# Nanobody variants against an excisionase-family protein

A tryptophan on one of the target's helices was the most distinctive residue of this site, which also included nonpolar helical surface and several arginines. The target was an excisionase-family DNA binding domain-containing protein from Desulfovibrionaceae, and the binder was a nanobody. All structures and outcomes came from computational prediction, and binding was never measured.

Target sequence: MSDTSKQPRLLTVREVADTLRVHRRTAYRLITRGDIKAIKIGTQWRVLEEALLDFIASGWKDAAHRPKPEKGPRQLRLPLDEE

Starting nanobody: QVQLVESGGGLVQPGGSLRLSCAASGFTFDGYDIAAMGWFRQAPGQGLEAVAAIILGSGLTYYADSVKGRFTISRDNSKNTLYLQMNSLRAEDTAVYYCAARPASDDPDEEPIFDWGQGTLVTVSS

Predicted starting complex, target first:
């Protein structure tokens, strides 16, 4: 037993998909492309919960370096206007 | 249409506390439209900084090193509202705080377009 109530968890592809709210195929591609660190045990992929959190944290940090919130102009722009 | 409205900002003394709220509409936290929500801040003369995030599907949380142990992100699904509890505030926490939502996407090559609120000002000063 660990000395905490939370052990490191190994997540299946389905569990990753549910966490990210994506189709299982998308989670599988993120894993096999190496975007999320994972190990393969036999024929099945497993992802440490911490690795999934690192993936999410990296994406969150990256958002800070790209679209900036702008008042006014953002409200006037629709996706169709930019295309 | 996703809308995010922050509130709870204001003037507070160093060492004080504030709770920011982000009222969300256009989606539910239990739905599959949004994968994560969280907070960014922009101090005067600085770029945006990611502060904290919560993964709606699991409850996993991320915190920037500068706020760990002092800030707590949480949510109330029944009120469709995200919170940031800020304790032990310091002058360097002075910033406009933005709530943001990351959409769920089935295209791994697509760059996600976050939904942003208009921000709420937090000033930490004597």
């Amino acid at each position: 037993m660990s000395d905490t109530s939370k052990q490191p968890r190994l997540l299946t592809v389905r569990e990753v998909a549910d966490t990210l709210r994506v189709h299982r195929r998308t989670a599988y591609r993120l894993i096999t492309r190496g975007d999320i660190k994972a190990i393969k045990i036999g024929t099945q992929w497993r992802v440490l919960e911490e690795a999934l959190l690192d993936f999410i944290a990296s994406g969150w940090k990256d958002a800070a370096h790209r679209p900036k919130p702008e008042k006014g102009p953002r409200q006037l722009r629709l996706p169709l206007d930019e295309e | 249409q996703v809308q995010l409205v922050e509130s709870g900002g204001g003037l507070v003394q160093p060492g004080g506390s504030l709770r920011l709220s982000c009222a969300a509409s256009g989606f539910t936290f239990d739905g599959y439209d949004i994968a994560a929500m969280g907070w960014f801040r922009q101090a005067p003369g600085q770029g945006l900084e990611a502060v904290a995030a919560i993964i709606l599907g699991s409850g996993l949380t991320y915190y920037a090193d500068s706020v760990k142990g002092r800030f707590t992100i949480s949510r109330d699904n029944s009120k469709n509202t995200l919170y940031l509890q800020m304790n032990s505030l310091r002058a360097e926490d002075t910033a406009v705080y933005y709530c943001a939502a990351r959409p769920a996407s089935d295209d791994p090559d697509e760059e996600p377009i976050f939904d942003w609120g208009q921000g709420t000002l937090v000033t930490v000063s004597s």

Residues are numbered sequentially along each chain, not by an antibody scheme. In the starting model, the tryptophan, target Trp60, lay against the nanobody's framework and residues of its binding loops (CDRs). Backbone groups of CDR1 and CDR2 hydrogen-bonded to target Arg21, while CDR3 formed salt bridges with target Arg33 and Arg66. Each candidate was made from, and compared with, the current lead, meaning the best design up to that point.

1. A36S, in CDR1, greatly increased predicted affinity. The alanine had only grazed target Trp60, whereas the serine rested against it and formed a hydrogen bond. The added hydroxyl probably gave the tryptophan a polar partner while taking up little room. Some contacts were lost, including a backbone hydrogen bond from binder Ala52 to the same tryptophan, but this candidate became the current lead.

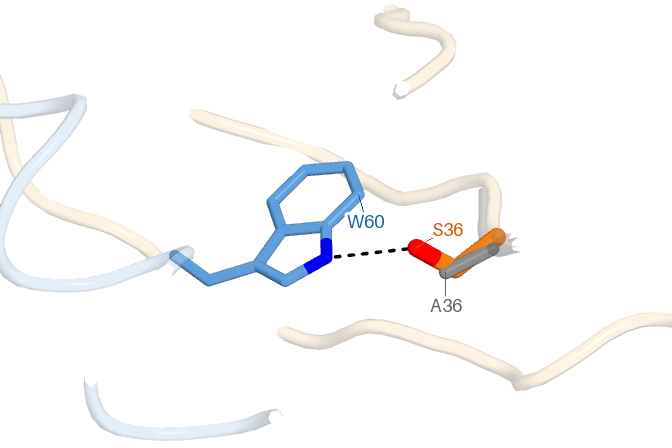
A36S beside target Trp60, with the old side chain in gray, the new one in orange and the target residue in blue. Dashes in these pictures mark polar contacts in a single prediction; a bond that most other predictions lack is treated as absent in the text.

2. E111G, in CDR3, was predicted to be harmful. The glutamate had lain against target Arg66 in a salt bridge, and glycine hardly reached that residue. Either the lost charge pair or glycine's greater backbone freedom could have been responsible. The current lead stayed in place.

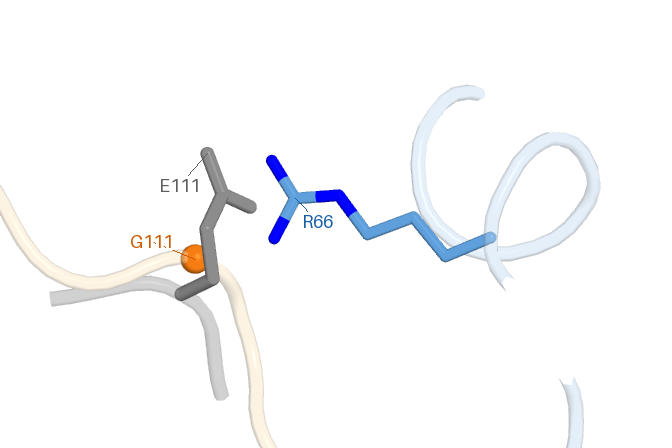
E111G with target Arg66.

3. I113T left predicted affinity about the same and was not kept. Neither isoleucine nor threonine made a lasting target contact from this CDR3 position, which probably explained why a more polar side chain was tolerated.

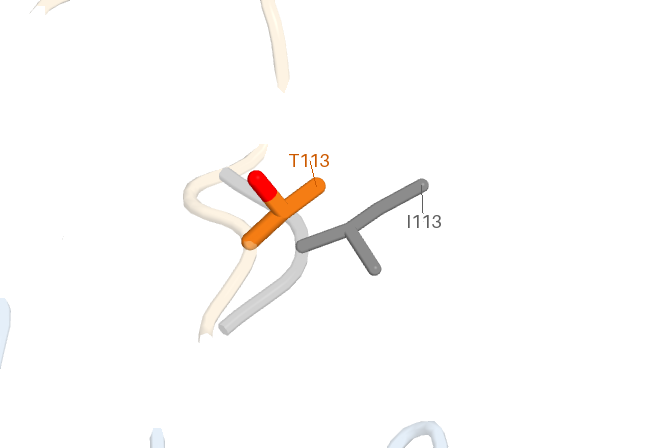
I113T, with no target residue close enough to draw.

4. G31Q was predicted to be harmless, though it brought no gain and was not carried forward. Both residues hydrogen-bonded to target Arg21 through the CDR1 backbone, an interaction that did not appear to require glycine.

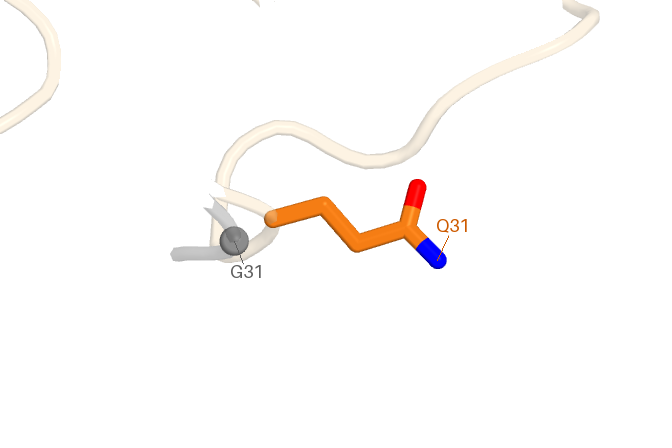
G31Q, with no target residue near enough to be shown.

5. With F114L, the nanobody was less likely to bind, by the model. The CDR3 phenylalanine had rested against target Trp60 and Ala63, while leucine kept only the alanine contact. The smaller, branched side chain apparently could not cover the surface that the aromatic ring had, and phenylalanine was retained.

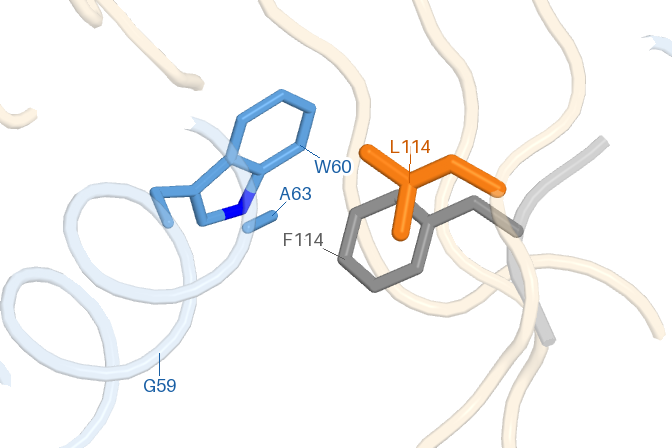
F114L with target Gly59, Trp60 and Ala63.

6. S36F and R102Q together decreased predicted affinity. Binder Phe36 gave up the serine's hydrogen bond to target Trp60 and lay against target Leu20 and Ile56 instead. In CDR3, Arg102 had leaned on the tryptophan, which glutamine only skimmed. Binder Ala52 and Tyr62 regained contact with it, evidently without making up the loss. The cost could not be divided between the substitutions, and neither was kept.

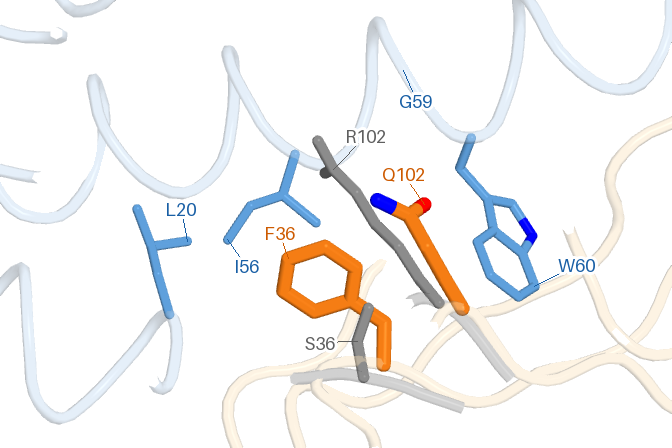
S36F and R102Q with target Leu20, Ile56, Gly59 and Trp60.

7. I34E was predicted to be very harmful and was dropped. The CDR1 isoleucine had made a backbone hydrogen bond to target Arg21, but with glutamate the model could not place the nanobody reliably. An acid near an arginine might look attractive, yet the nonpolar side chain may have been supporting the loop shape that presented the backbone.

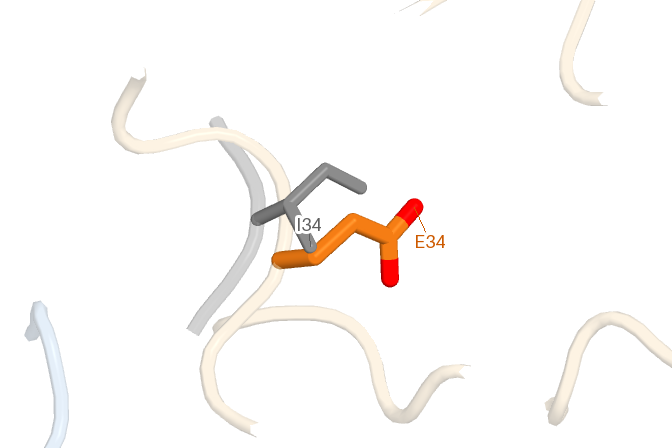
I34E, with no target residue within drawing distance.

8. Predicted affinity fell sharply with D106Q and P108N, both in CDR3. The aspartate had sat against target Val22 and His23, hydrogen-bonding to the His23 backbone and to target Thr26. The proline had fitted against target Arg29, Leu30 and Arg33. Their replacements made only glancing contact. A short hydrogen-bond acceptor and a rigid ring probably suited this surface, although their contributions were not separated, and both original residues stayed.

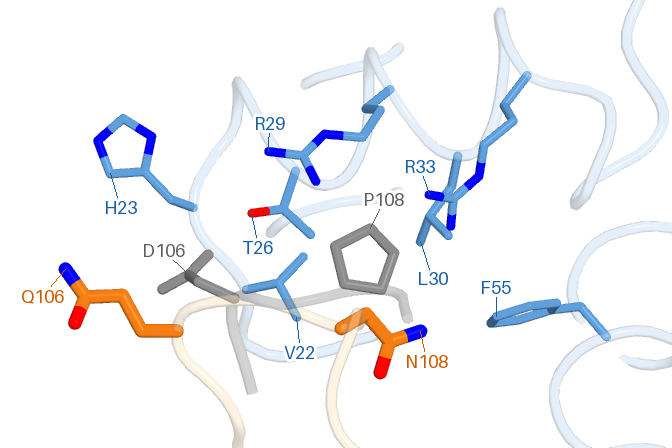
D106Q and P108N with target residues including Val22, His23, Thr26, Arg29, Leu30 and Arg33.

9. A35K made binding far less likely, by the model, and was discarded. The CDR1 alanine had lightly touched target Leu20 and Arg21, and the lysine variant gave no trustworthy arrangement of the complex. A long, positive side chain may have been crowded here or repelled by the arginine.

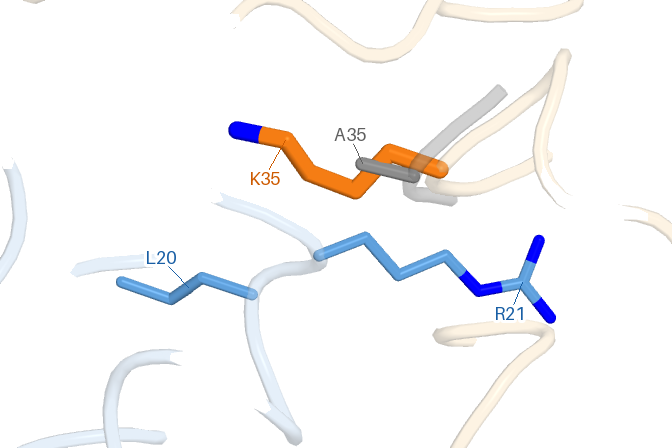
A35K with target Leu20 and Arg21.

10. L60T, in CDR2, caused a large decrease in predicted affinity. The leucine had rested against target Glu49, and with threonine the nanobody's placement became uncertain. The shorter, more polar side chain plausibly lacked the reach to cover this helix, though the leucine's modest contact did not fully explain so large an effect. The current lead was unchanged.

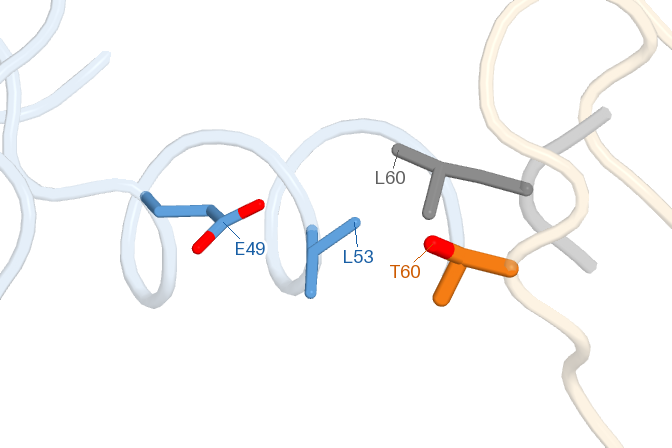
L60T with target Glu49 and Leu53.

11. The CDR1 pair Y32Q and G38R was predicted to be severely harmful and was set aside. Binder Tyr32 had lain against target Arg21, and binder Gly38 had just reached target Trp60. No dependable complex emerged after the change. Crowding from a bulky arginine beside the tryptophan was one plausible cause, but loss of the tyrosine ring could also have mattered.

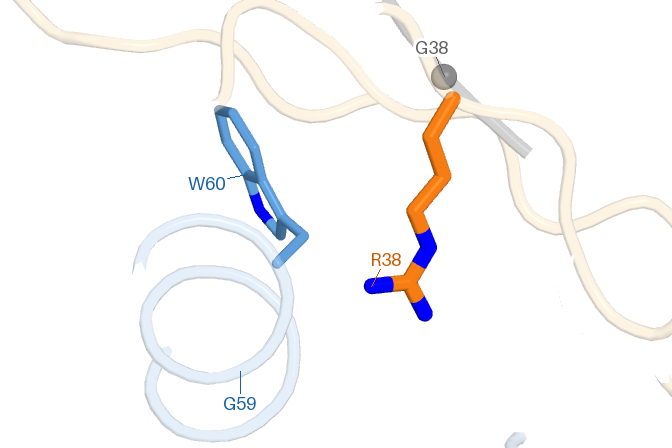
G38R with target Gly59 and Trp60.

12. A35S with Y62W made the nanobody more likely to bind, by the model. Serine brushed target Leu20 and Arg21 as alanine had, and the CDR2 tryptophan met target Ala57 and Lys61 as tyrosine had. The contacts therefore did not explain the gain. The larger ring may have covered the helix better, but neither substitution was tested alone. Both joined A36S in the current lead.

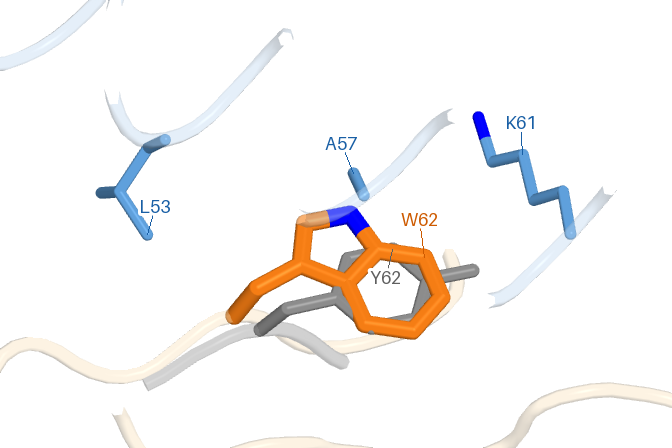
Y62W with target Leu53, Ala57 and Lys61.

13. S36F, now on its own, decreased predicted affinity. Phenylalanine pressed against target Ile56 and Trp60 but could not form the serine's hydrogen bond. Binder Ala50, Ala52 and Trp62 all gained contacts, so more contact did not mean a better design. The position seemed to prefer a small hydroxyl-bearing residue, and serine stayed.

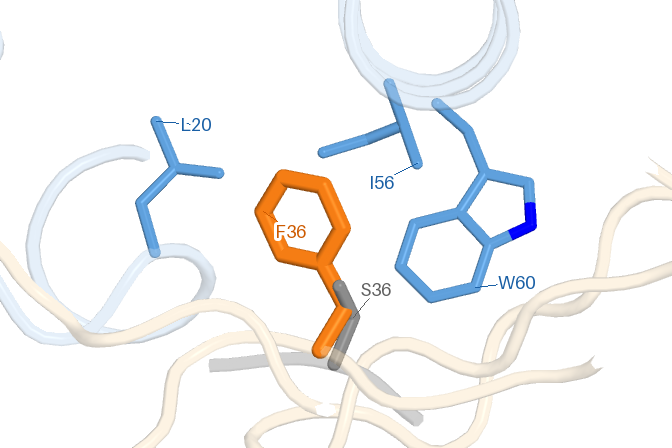
S36F with target Leu20, Ile56 and Trp60.

14. I55A, in CDR2, was predicted to be helpful. Isoleucine had packed against target Thr19 and Ile56, which alanine scarcely reached. However, binder Ser58 now met target Thr19 and hydrogen-bonded to it, and binder Ser35 gained a hydrogen bond to the backbone of target Leu20. Removing bulk probably let the neighboring serines settle closer. This candidate became the current lead.

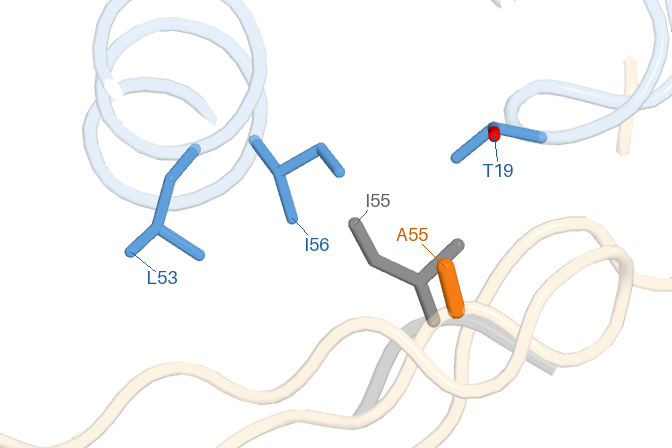
I55A with target Thr19, Leu53 and Ile56.

15. Combining L60T with S105M lowered predicted affinity. Binder Leu60 by now lay against target Glu49, Leu52 and Leu53, whereas threonine made only faint contacts. In CDR3, serine and methionine alike were marginal to the interface near target Val22. The hydrogen bond from binder Ser35 also disappeared. Candidate 10 made L60T the likelier cause, and neither substitution was kept.

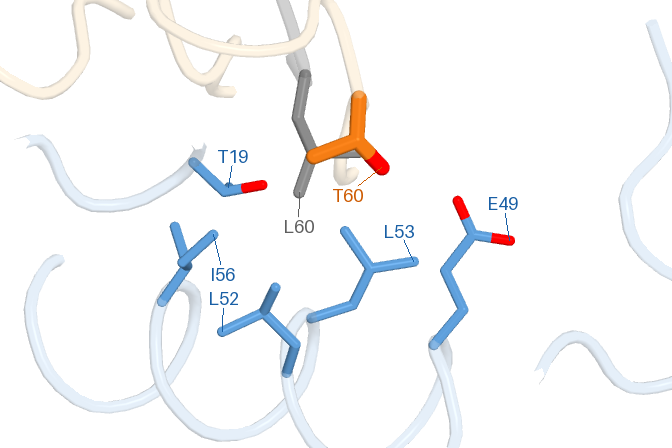
L60T with target Thr19, Glu49, Leu52, Leu53 and Ile56.

16. The candidate carrying I34Y and D109S was less likely to bind, by the model, and was not adopted. Tyrosine preserved the backbone hydrogen bond to target Arg21. Serine replaced the aspartate's salt bridge to target Arg33 with a hydrogen bond and also met target Phe55. Binder Pro108 gained contacts, while binder Ser35, Trp62 and Ala104 lost some. The missing charge pair may have contributed, but so may the larger residue in CDR1.

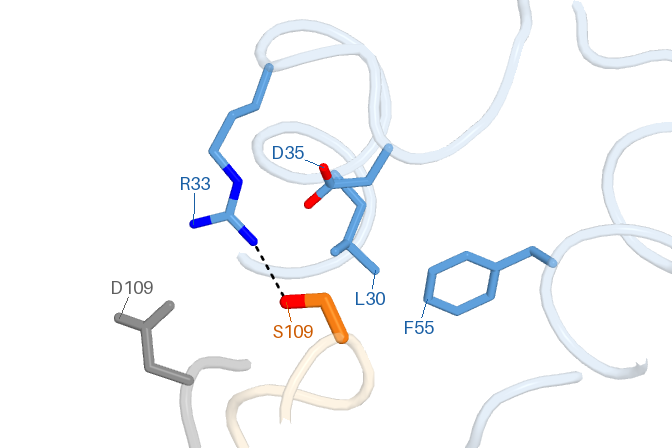
D109S with target Leu30, Arg33, Asp35 and Phe55, with the old binder laid onto the new pose.

17. E111P was predicted to be harmless, leaving the current lead in place. Proline lost the salt bridge to target Arg66 and only grazed that residue, just as glycine had in candidate 2. Their different outcomes suggested that the salt bridge was dispensable if the loop remained restrained, since proline stiffens a backbone and glycine loosens it.

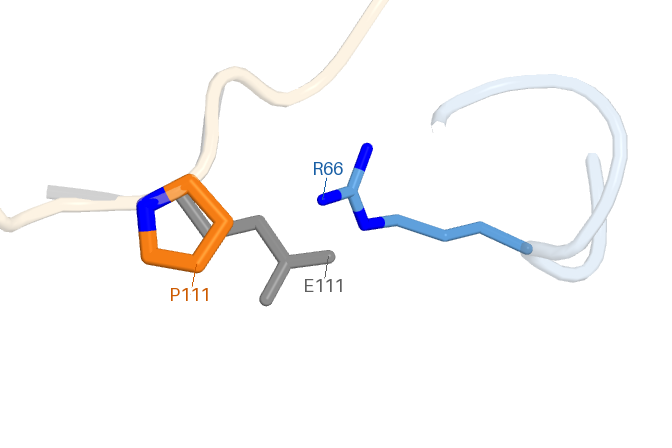
E111P with target Arg66.

18. W62I and A100K together brought a steep decrease in predicted affinity. Isoleucine kept contact with target Leu53 and Ala57 but exchanged target Lys61 for Ile56. The CDR3 lysine still lay against target Trp60 and added a hydrogen bond to the backbone of target Ala63. Meanwhile, binder Ser35 lost its hydrogen bond, and binder Ala50 and Glu111 lost packing against target Trp60 and Arg66, respectively. The long lysine may have shifted the interface, or the lost ring may have mattered. Neither substitution was retained.

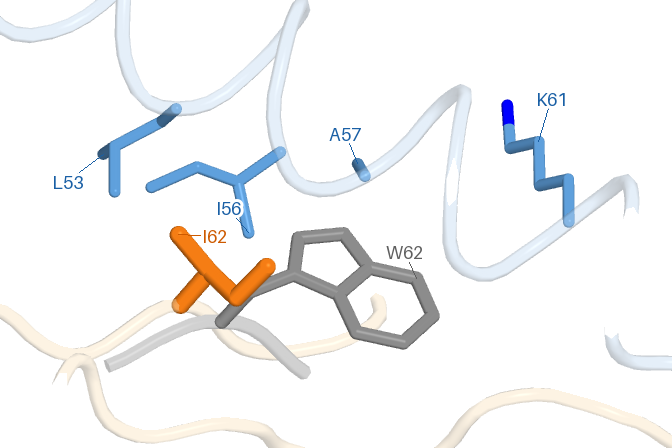
W62I with target Leu53, Ile56, Ala57 and Lys61.

The best design overall was candidate 14, carrying A35S, A36S, I55A and Y62W. Its interface was modelled with confidence, and its predicted affinity was far higher than that of the start.

Final nanobody: QVQLVESGGGLVQPGGSLRLSCAASGFTFDGYDISSMGWFRQAPGQGLEAVAAIALGSGLTWYADSVKGRFTISRDNSKNTLYLQMNSLRAEDTAVYYCAARPASDDPDEEPIFDWGQGTLVTVSS

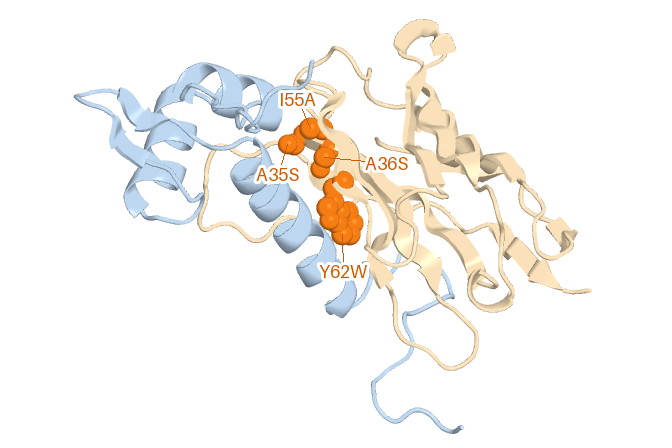
The final complex, with the target in pale blue, the binder in pale orange and side chains that differ from the start as orange spheres.

The predictions favored a binder that enclosed target Trp60 with small residues and aromatic rings. On the nanobody, that meant a hydrogen-bonding serine at 36 and phenylalanine at 114, alongside Phe40 and alanines at 50, 53 and 100. Target Arg21 was held by CDR1 and CDR2 backbone groups, and the favored design had nonpolar Ile34 and a small residue at 35. In CDR2, the model preferred alanine at 55 and leucine at 60, while binder Trp62 was favored as a pair with Ser35. The preferred CDR3 kept Asp106 and Pro108 against the target stretch from Val22 to Arg33, with Asp109 pairing with that arginine, although none was tested alone.

Binder positions 31 and 113 tolerated the substitutions tried, and 111 accepted proline but not glycine. The predictions argued against glutamate at binder position 34, lysine at 35, an aromatic ring at 36 and a short polar residue at 60. With less certainty, because the evidence came from paired substitutions, they also disfavored long, positive side chains at binder positions 38 and 100, beside the target's tryptophan.